The binder covered a largely helical face of the target, a molybdate transport system regulatory protein from Bacteroidota. A tyrosine and a tryptophan gave this surface an aromatic center, bordered by serines, lysines and acidic residues, with a strand running alongside.

Target sequence: MKKSTVKLKSKLWIEINGIKCFGPGPCTLLELIEETGSISQAAKKMNMSYKKAWEIVSRLNDVTGHQFVLSNTGGEHGGGSHISDKAKEMIRNYQHLQERLQGFLEREEGFIDI

Starting binder, a 94-residue minibinder: MKEFKKALREAYKFQKKHMKDINDGFEEYTEEEFVKFLKKAAKQGGSYYYFLKDYIDFMLDKLFEKHPDSEELKKGEKLFKKLLKKVKEEEEKQ

All complexes described here were computed, and the binding outcomes are predictions drawn from them, not measurements. Each round mutated the parent sequence, meaning the best design up to that point, and was compared with it.

## Round 1: positions 54 and 58

The first mutations were D to V at position 54 and F to L at position 58, both in the binder's third helix. D54 had hydrogen-bonded to target S38, S40 and Y50, while F58 lay against target S40 and Y50. The modelled variant was seemingly a far weaker binder and could not be placed reliably. Valine's side chain cannot form hydrogen bonds and leucine offers no ring, so either may have contributed.

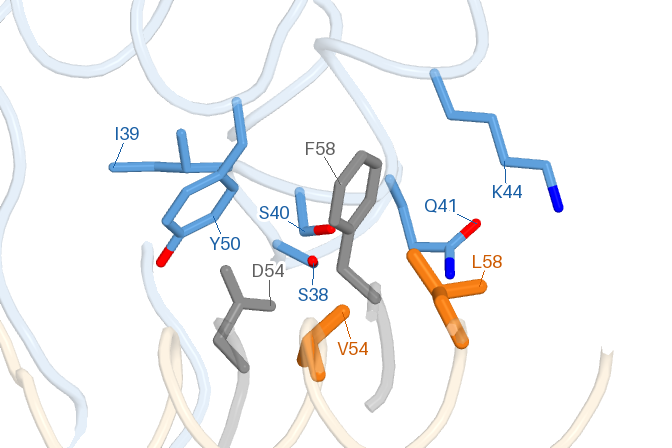
D to V at position 54 and F to L at position 58 near target S38, S40 and Y50, with old side chains gray, new ones orange and target residues blue. These views use one predicted model apiece and draw its polar contacts as dashes; the description keeps to bonds found in a majority of the models.

## Round 2: positions 44 and 58

Q to A at position 44 was paired with F to E at position 58. Binder Q44, in the second helix, had touched target S58 and N61 and hydrogen-bonded to D62; F58 had covered target S40 and Y50. Predicted binding was much worse, with no dependable pose. Removing an amide and putting charge against an aromatic ring were both plausible causes.

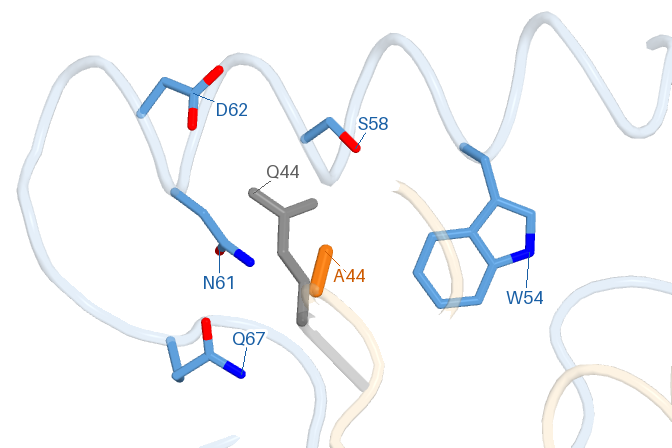
Q to A at position 44, with target S58, N61 and D62.

## Round 3: positions 24 and 44

D to K at position 24 altered a loop residue whose backbone bonded to that of target K51. Q to R at position 44 replaced the amide beside target D62. This form was predicted to grip far less tightly, and its placement was uncertain. The new lysine may have repelled target K51, or arginine may have been too long for its site.

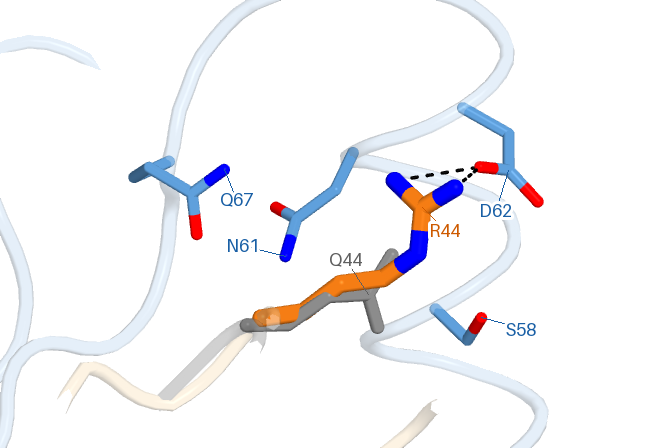
Q to R at position 44, with target S58, N61, D62 and Q67.

## Round 4: positions 44 and 50

Q to H at position 44 came with Y to L at position 50. The glutamine had met target S58, N61 and D62, whereas the binder's Y50, in its third helix, only grazed target S71, N72 and G80. The variant was computed to bind far less strongly than the parent sequence, and no clear pose emerged. Histidine's rigid ring perhaps fitted poorly, or leucine ill suited the polar surroundings.

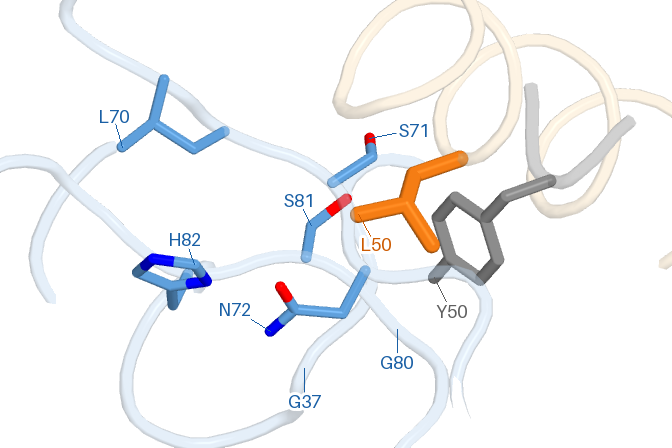
Y to L at position 50, laid onto the parent's pose beside target S71, N72 and G80.

## Round 5: positions 37 and 54

F to R at position 37 removed a second-helix ring resting on target W54 and E55. D to S at position 54 shortened the residue bonded to target S38, S40 and Y50. Together they greatly weakened predicted binding and left the pose unresolved. Arginine probably replaced the ring poorly, and serine may have lacked aspartate's reach and charge.

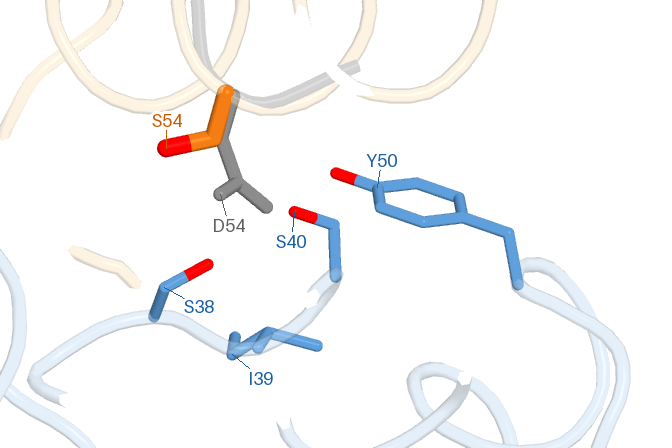
D to S at position 54, laid onto the parent's pose near target S38, S40 and Y50.

## Round 6: positions 44 and 50

Q to E at position 44, beside target S58, N61 and D62, was combined with Y to E at position 50, at the fringe of target S71, N72 and G80. In predicted binding, this was neither a gain nor a loss, and the parent sequence was kept.

Binder E50 nestled against target N72, T73 and G79 and hydrogen-bonded to the backbone of G80. Binder E44 bonded to target S58 but sat close to the like-charged D62. That repulsion may have cancelled a benefit at position 50.

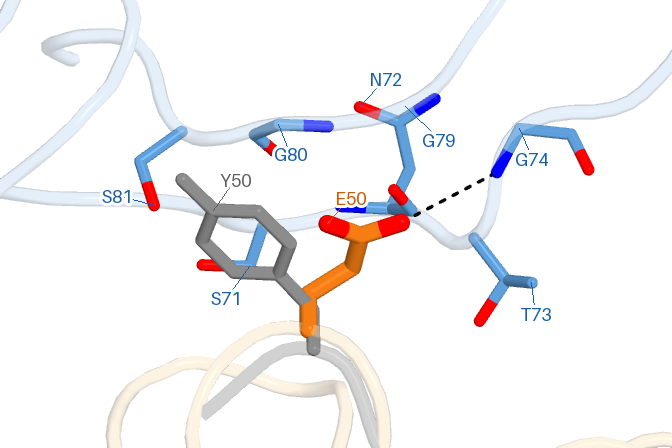
Y to E at position 50, with target N72, T73, G79 and G80.

## Round 7: positions 37 and 91

F to Y at position 37 added a hydroxyl to the ring against target W54 and E55. E to P at position 91 changed a fourth-helix residue with no lasting target contact. The modelled variant appeared to be a weaker binder, without a trustworthy pose. The hydroxyl may have been hard to accommodate, or proline may have disturbed the helix.

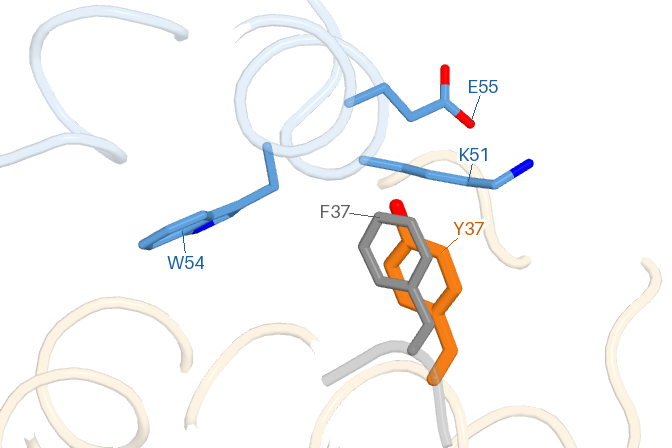
F to Y at position 37, with target K51, W54 and E55.

## Round 8: positions 23 and 50

N to G at position 23 changed a loop residue that brushed target S49. Y to E at position 50 again replaced the ring skimming target S71, N72 and G80. Predicted binding was better, and this variant became the parent sequence.

Binder G23 made only slight contact, while E50 again met target N72, T73 and G79 and bonded to the backbone of G80. Elsewhere, binder L38 reached target Y50 as D54 lost its bond to that residue and F58 its packing; the salt bridge from binder K40 to target D62 also lapsed. Glutamate plausibly suited the glycine-rich target loop, whose backbone amides are accessible, although G23 may also have helped.

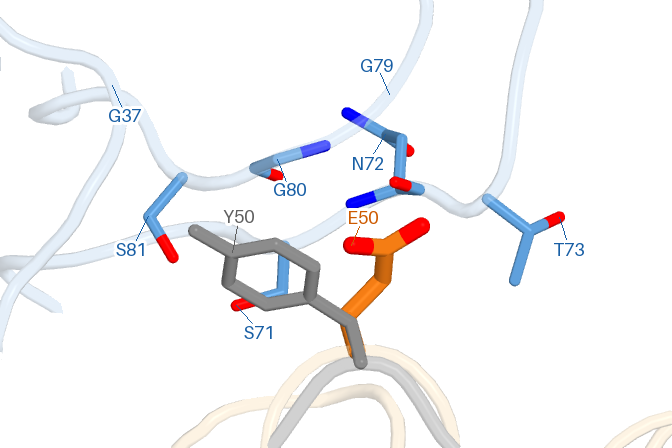
Y to E at position 50, beside target S71, N72, T73, G79 and G80.

## Round 9: positions 26 and 37

F to I at position 26 and F to L at position 37 exchanged rings for aliphatic groups. Binder F26, in a loop, had leaned on target K51, and F37 on K51, W54 and E55. This form was expected to hold the target much less tightly and had no reliable pose. Greasiness alone apparently could not replace a flat ring at one or both sites.

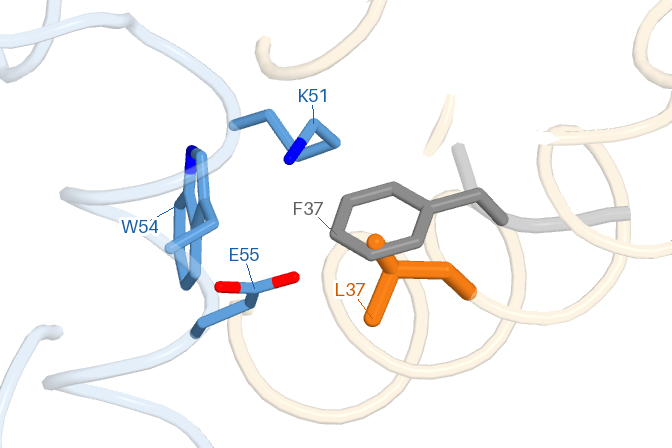
F to L at position 37, with target K51, W54 and E55.

## Round 10: positions 24 and 44

D to P at position 24 altered the backbone partner of target K51. Q to R at position 44 changed a residue that now bonded to target S58 and, through a backbone hydrogen bond, to Q67. Computed binding was far weaker than the parent's, and the pose was doubtful. Proline restricts the backbone and has no amide hydrogen, which may have upset the loop, but arginine was again a suspect.

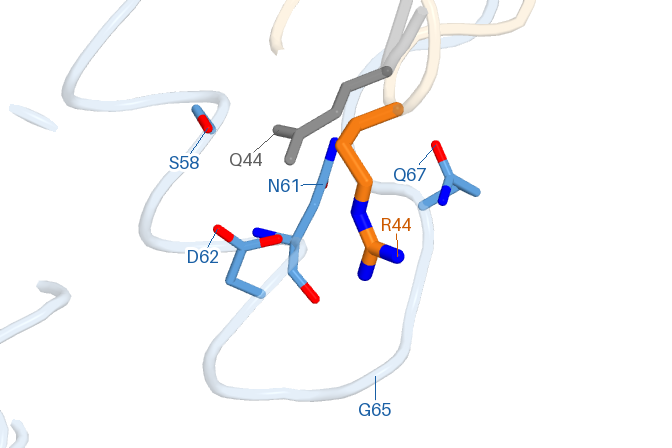
Q to R at position 44, near target S58, D62 and Q67.

## Round 11: positions 44 and 55

Q to K at position 44 replaced the partner of target S58 and Q67, and Y to W at position 55 enlarged a third-helix ring touching target Y50. The pair sharply weakened predicted binding, and no convincing placement was found. Lysine cannot accept hydrogen bonds through its side chain as glutamine can, and tryptophan may have crowded the target's tyrosine.

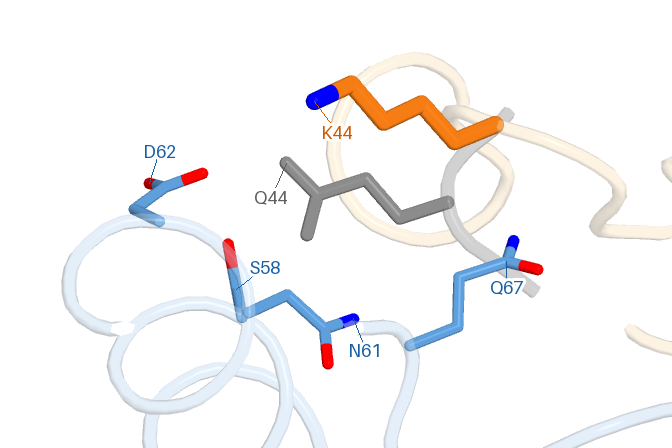
Q to K at position 44, laid onto the parent's pose with target S58, N61 and D62.

## Round 12: positions 29 and 55

Y to S at position 29 and Y to D at position 55 removed binder rings from target K51 and Y50, respectively. The prediction was a large step backward, with the complex poorly defined. Small polar residues probably left these target side chains uncovered.

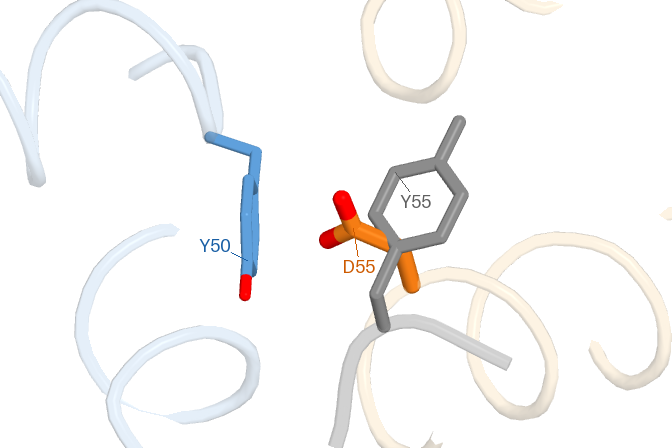
Y to D at position 55, laid onto the parent's pose beside target Y50.

## Round 13: positions 37 and 91

F to N at position 37 changed the ring against target K51, W54 and E55, and E to K at position 91 reversed a charge that scarcely reached target T73. The variant was predicted to be a much weaker binder and lacked a settled pose. The lost ring seemed the likelier cause, given how peripheral position 91 was.

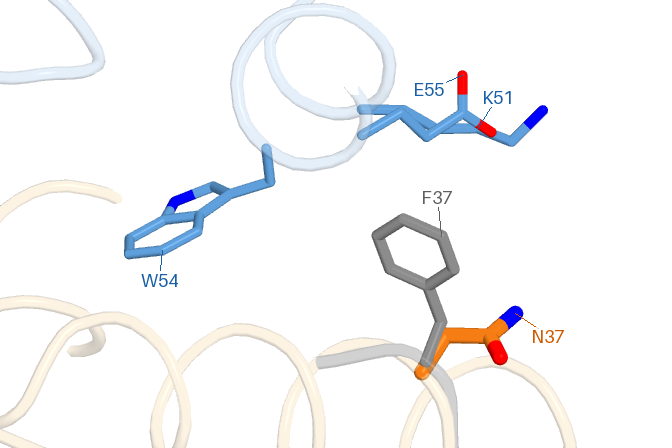
F to N at position 37, laid onto the parent's pose with target K51, W54 and E55.

## Round 14: positions 26 and 91

F to I at position 26, against target K51, accompanied E to Q at position 91, in faint contact with target T73. Modelled binding was far worse and the placement unreliable. Because the second mutation was mild, this suggested that the target's lysine favored an aromatic neighbor, which can meet both its hydrocarbon stem and its charge.

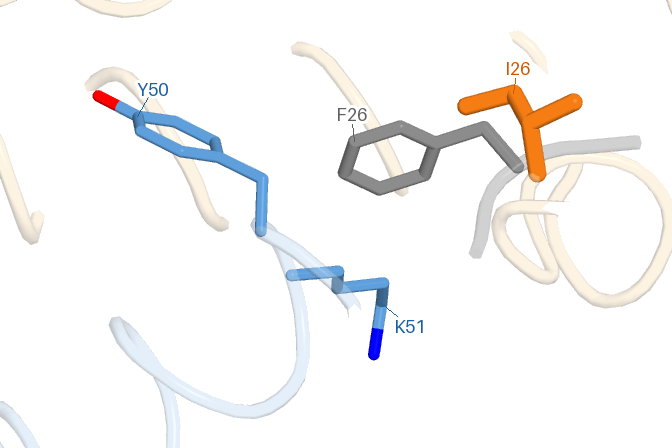
F to I at position 26, with target Y50 and K51.

## Round 15: positions 38 and 41

L to R at position 38 and A to H at position 41 changed second-helix residues touching target Y50 and W54, respectively. This form was predicted to grip less tightly. It adopted a different pose, in which binder H41 still met target W54 but R38 had no persistent partner. Added bulk may have displaced the helix.

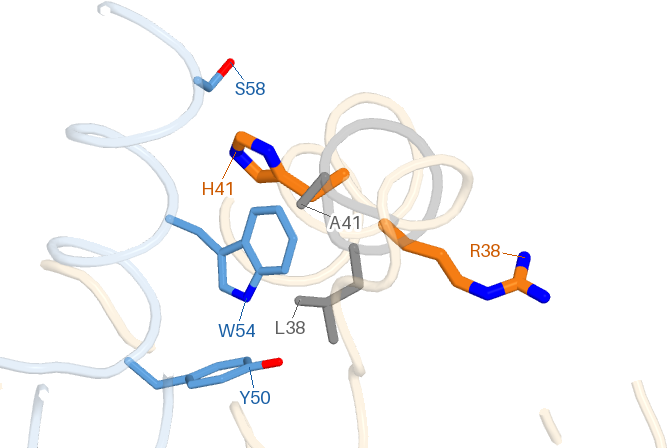
L to R at position 38 and A to H at position 41, with target Y50, W54 and S58.

## Round 16: positions 26 and 37

F to L at position 26 and F to Q at position 37 replaced both phenylalanines adjoining target K51, the latter also touching W54 and E55. The variant was computed to bind far less strongly, with no firm pose. As in round 9, the flexible replacements probably could not reproduce the rings' broad surfaces.

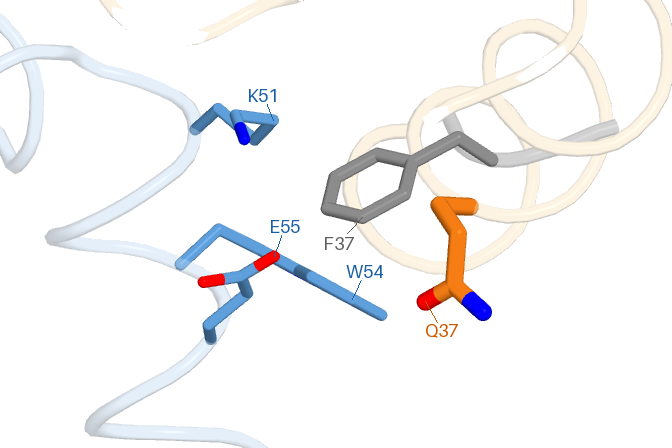
F to Q at position 37, with target K51, W54 and E55.

## Round 17: positions 50 and 54

E to M at position 50 and D to S at position 54 removed binder carboxylates. E50 had bonded to the backbone of target G80, and D54 to target S38 and S40. The mutations greatly weakened predicted binding, and the pose became uncertain. Lost hydrogen bonds at either site offered a likely explanation.

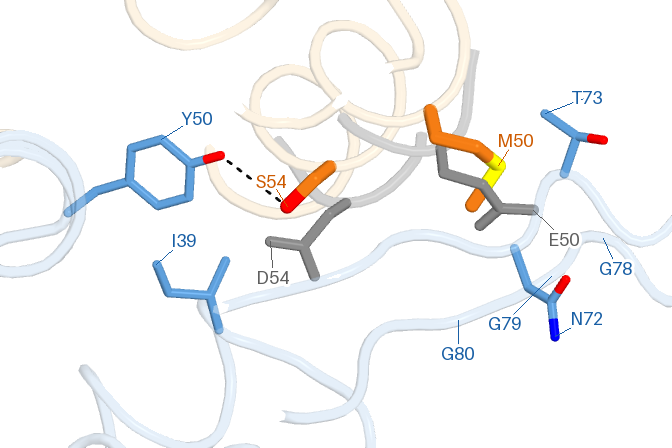
E to M at position 50 and D to S at position 54, laid onto the parent's pose with target I39, Y50, G79 and G80.

## Round 18: positions 41 and 45

A to T at position 41 and G to L at position 45 enlarged neighbors on the second helix. Binder A41 had touched target W54, and G45 had made a backbone-to-backbone bond with target S71. In predicted binding this was an improvement, and the variant became the parent sequence.

T41 stayed against target W54. L45 kept the backbone bond and added packing against target W54, V69, L70 and S71. Binder K40 regained its salt bridge to target D62, while L38 left target Y50. Leucine probably filled hydrophobic space that glycine had left empty, though its effect was not separated from threonine's.

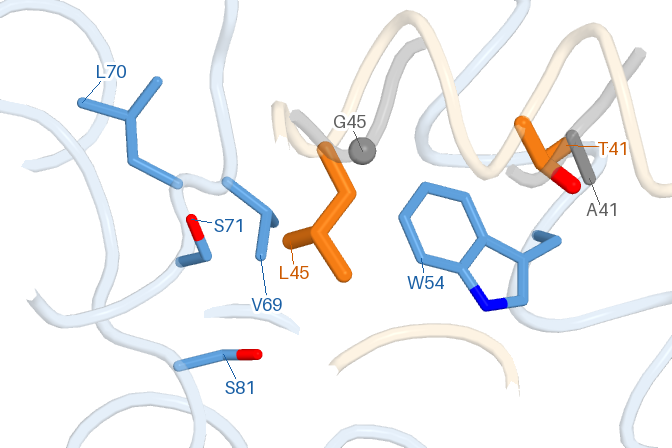
A to T at position 41 and G to L at position 45, with target W54, V69, L70 and S71.

## Round 19: positions 33 and 79

E to Q at position 33 and L to F at position 79 changed residues in the binder's second and fourth helices, neither in regular contact with the target. The modelled variant was seemingly no different as a binder, and the parent sequence was kept. The new residues also stayed clear of the target, which probably explained the result.

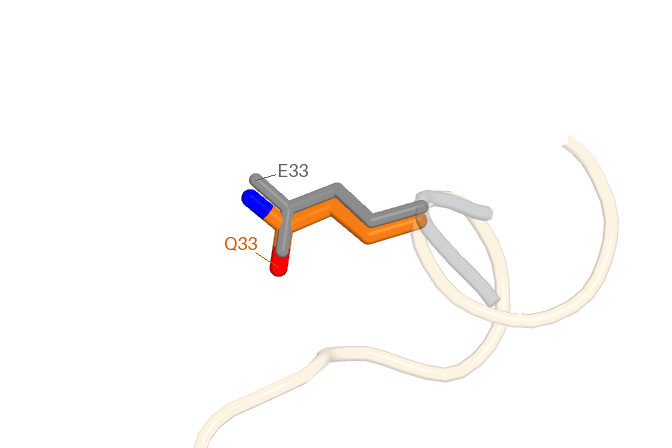
E to Q at position 33, with no target residue near enough to be drawn.

## What the predictions favored

The best design came from round 18 and carried N to G at position 23, A to T at position 41, G to L at position 45 and Y to E at position 50. It was predicted to bind far better than the starting binder, through a confidently modelled interface.

Final sequence: MKEFKKALREAYKFQKKHMKDIGDGFEEYTEEEFVKFLKKTAKQLGSYYEFLKDYIDFMLDKLFEKHPDSEELKKGEKLFKKLLKKVKEEEEKQ

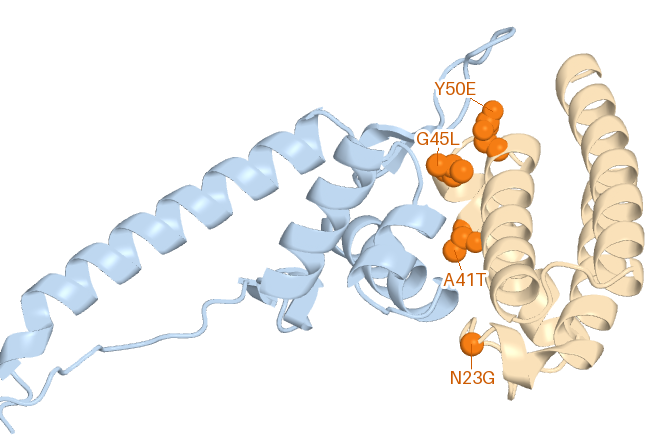
The final complex, with the target pale blue, the binder pale orange and side chains differing from the start as orange spheres.

Since mutations came in pairs, preferences at single positions remained inferences. The predictions favored an aromatic core: binder F26 and Y29 against target K51, F37 against W54 and E55, and F51, Y55 and F58 around target Y50. Beside target W54, they favored a compact residue at position 41 and a leucine at position 45 extending to the target's strand.

Around this core, the models favored well-matched polar groups. Binder D54 bonded to target S38, S40 and Y50, E50 to the backbone of G80, and the neutral Q44 to S58, N61 and D62. The backbone of binder D24 paired with that of target Y50 and K51, while binder K40 and D61 formed salt bridges with target D62 and K44, respectively.

The changes to avoid, by these predictions, were replacing the rings at binder positions 26, 29, 37, 55 and 58, removing the carboxylates at 50 and 54, altering the loop at 24, combining bulky polar residues at 38 and 41, and placing alanine or a basic residue at 44.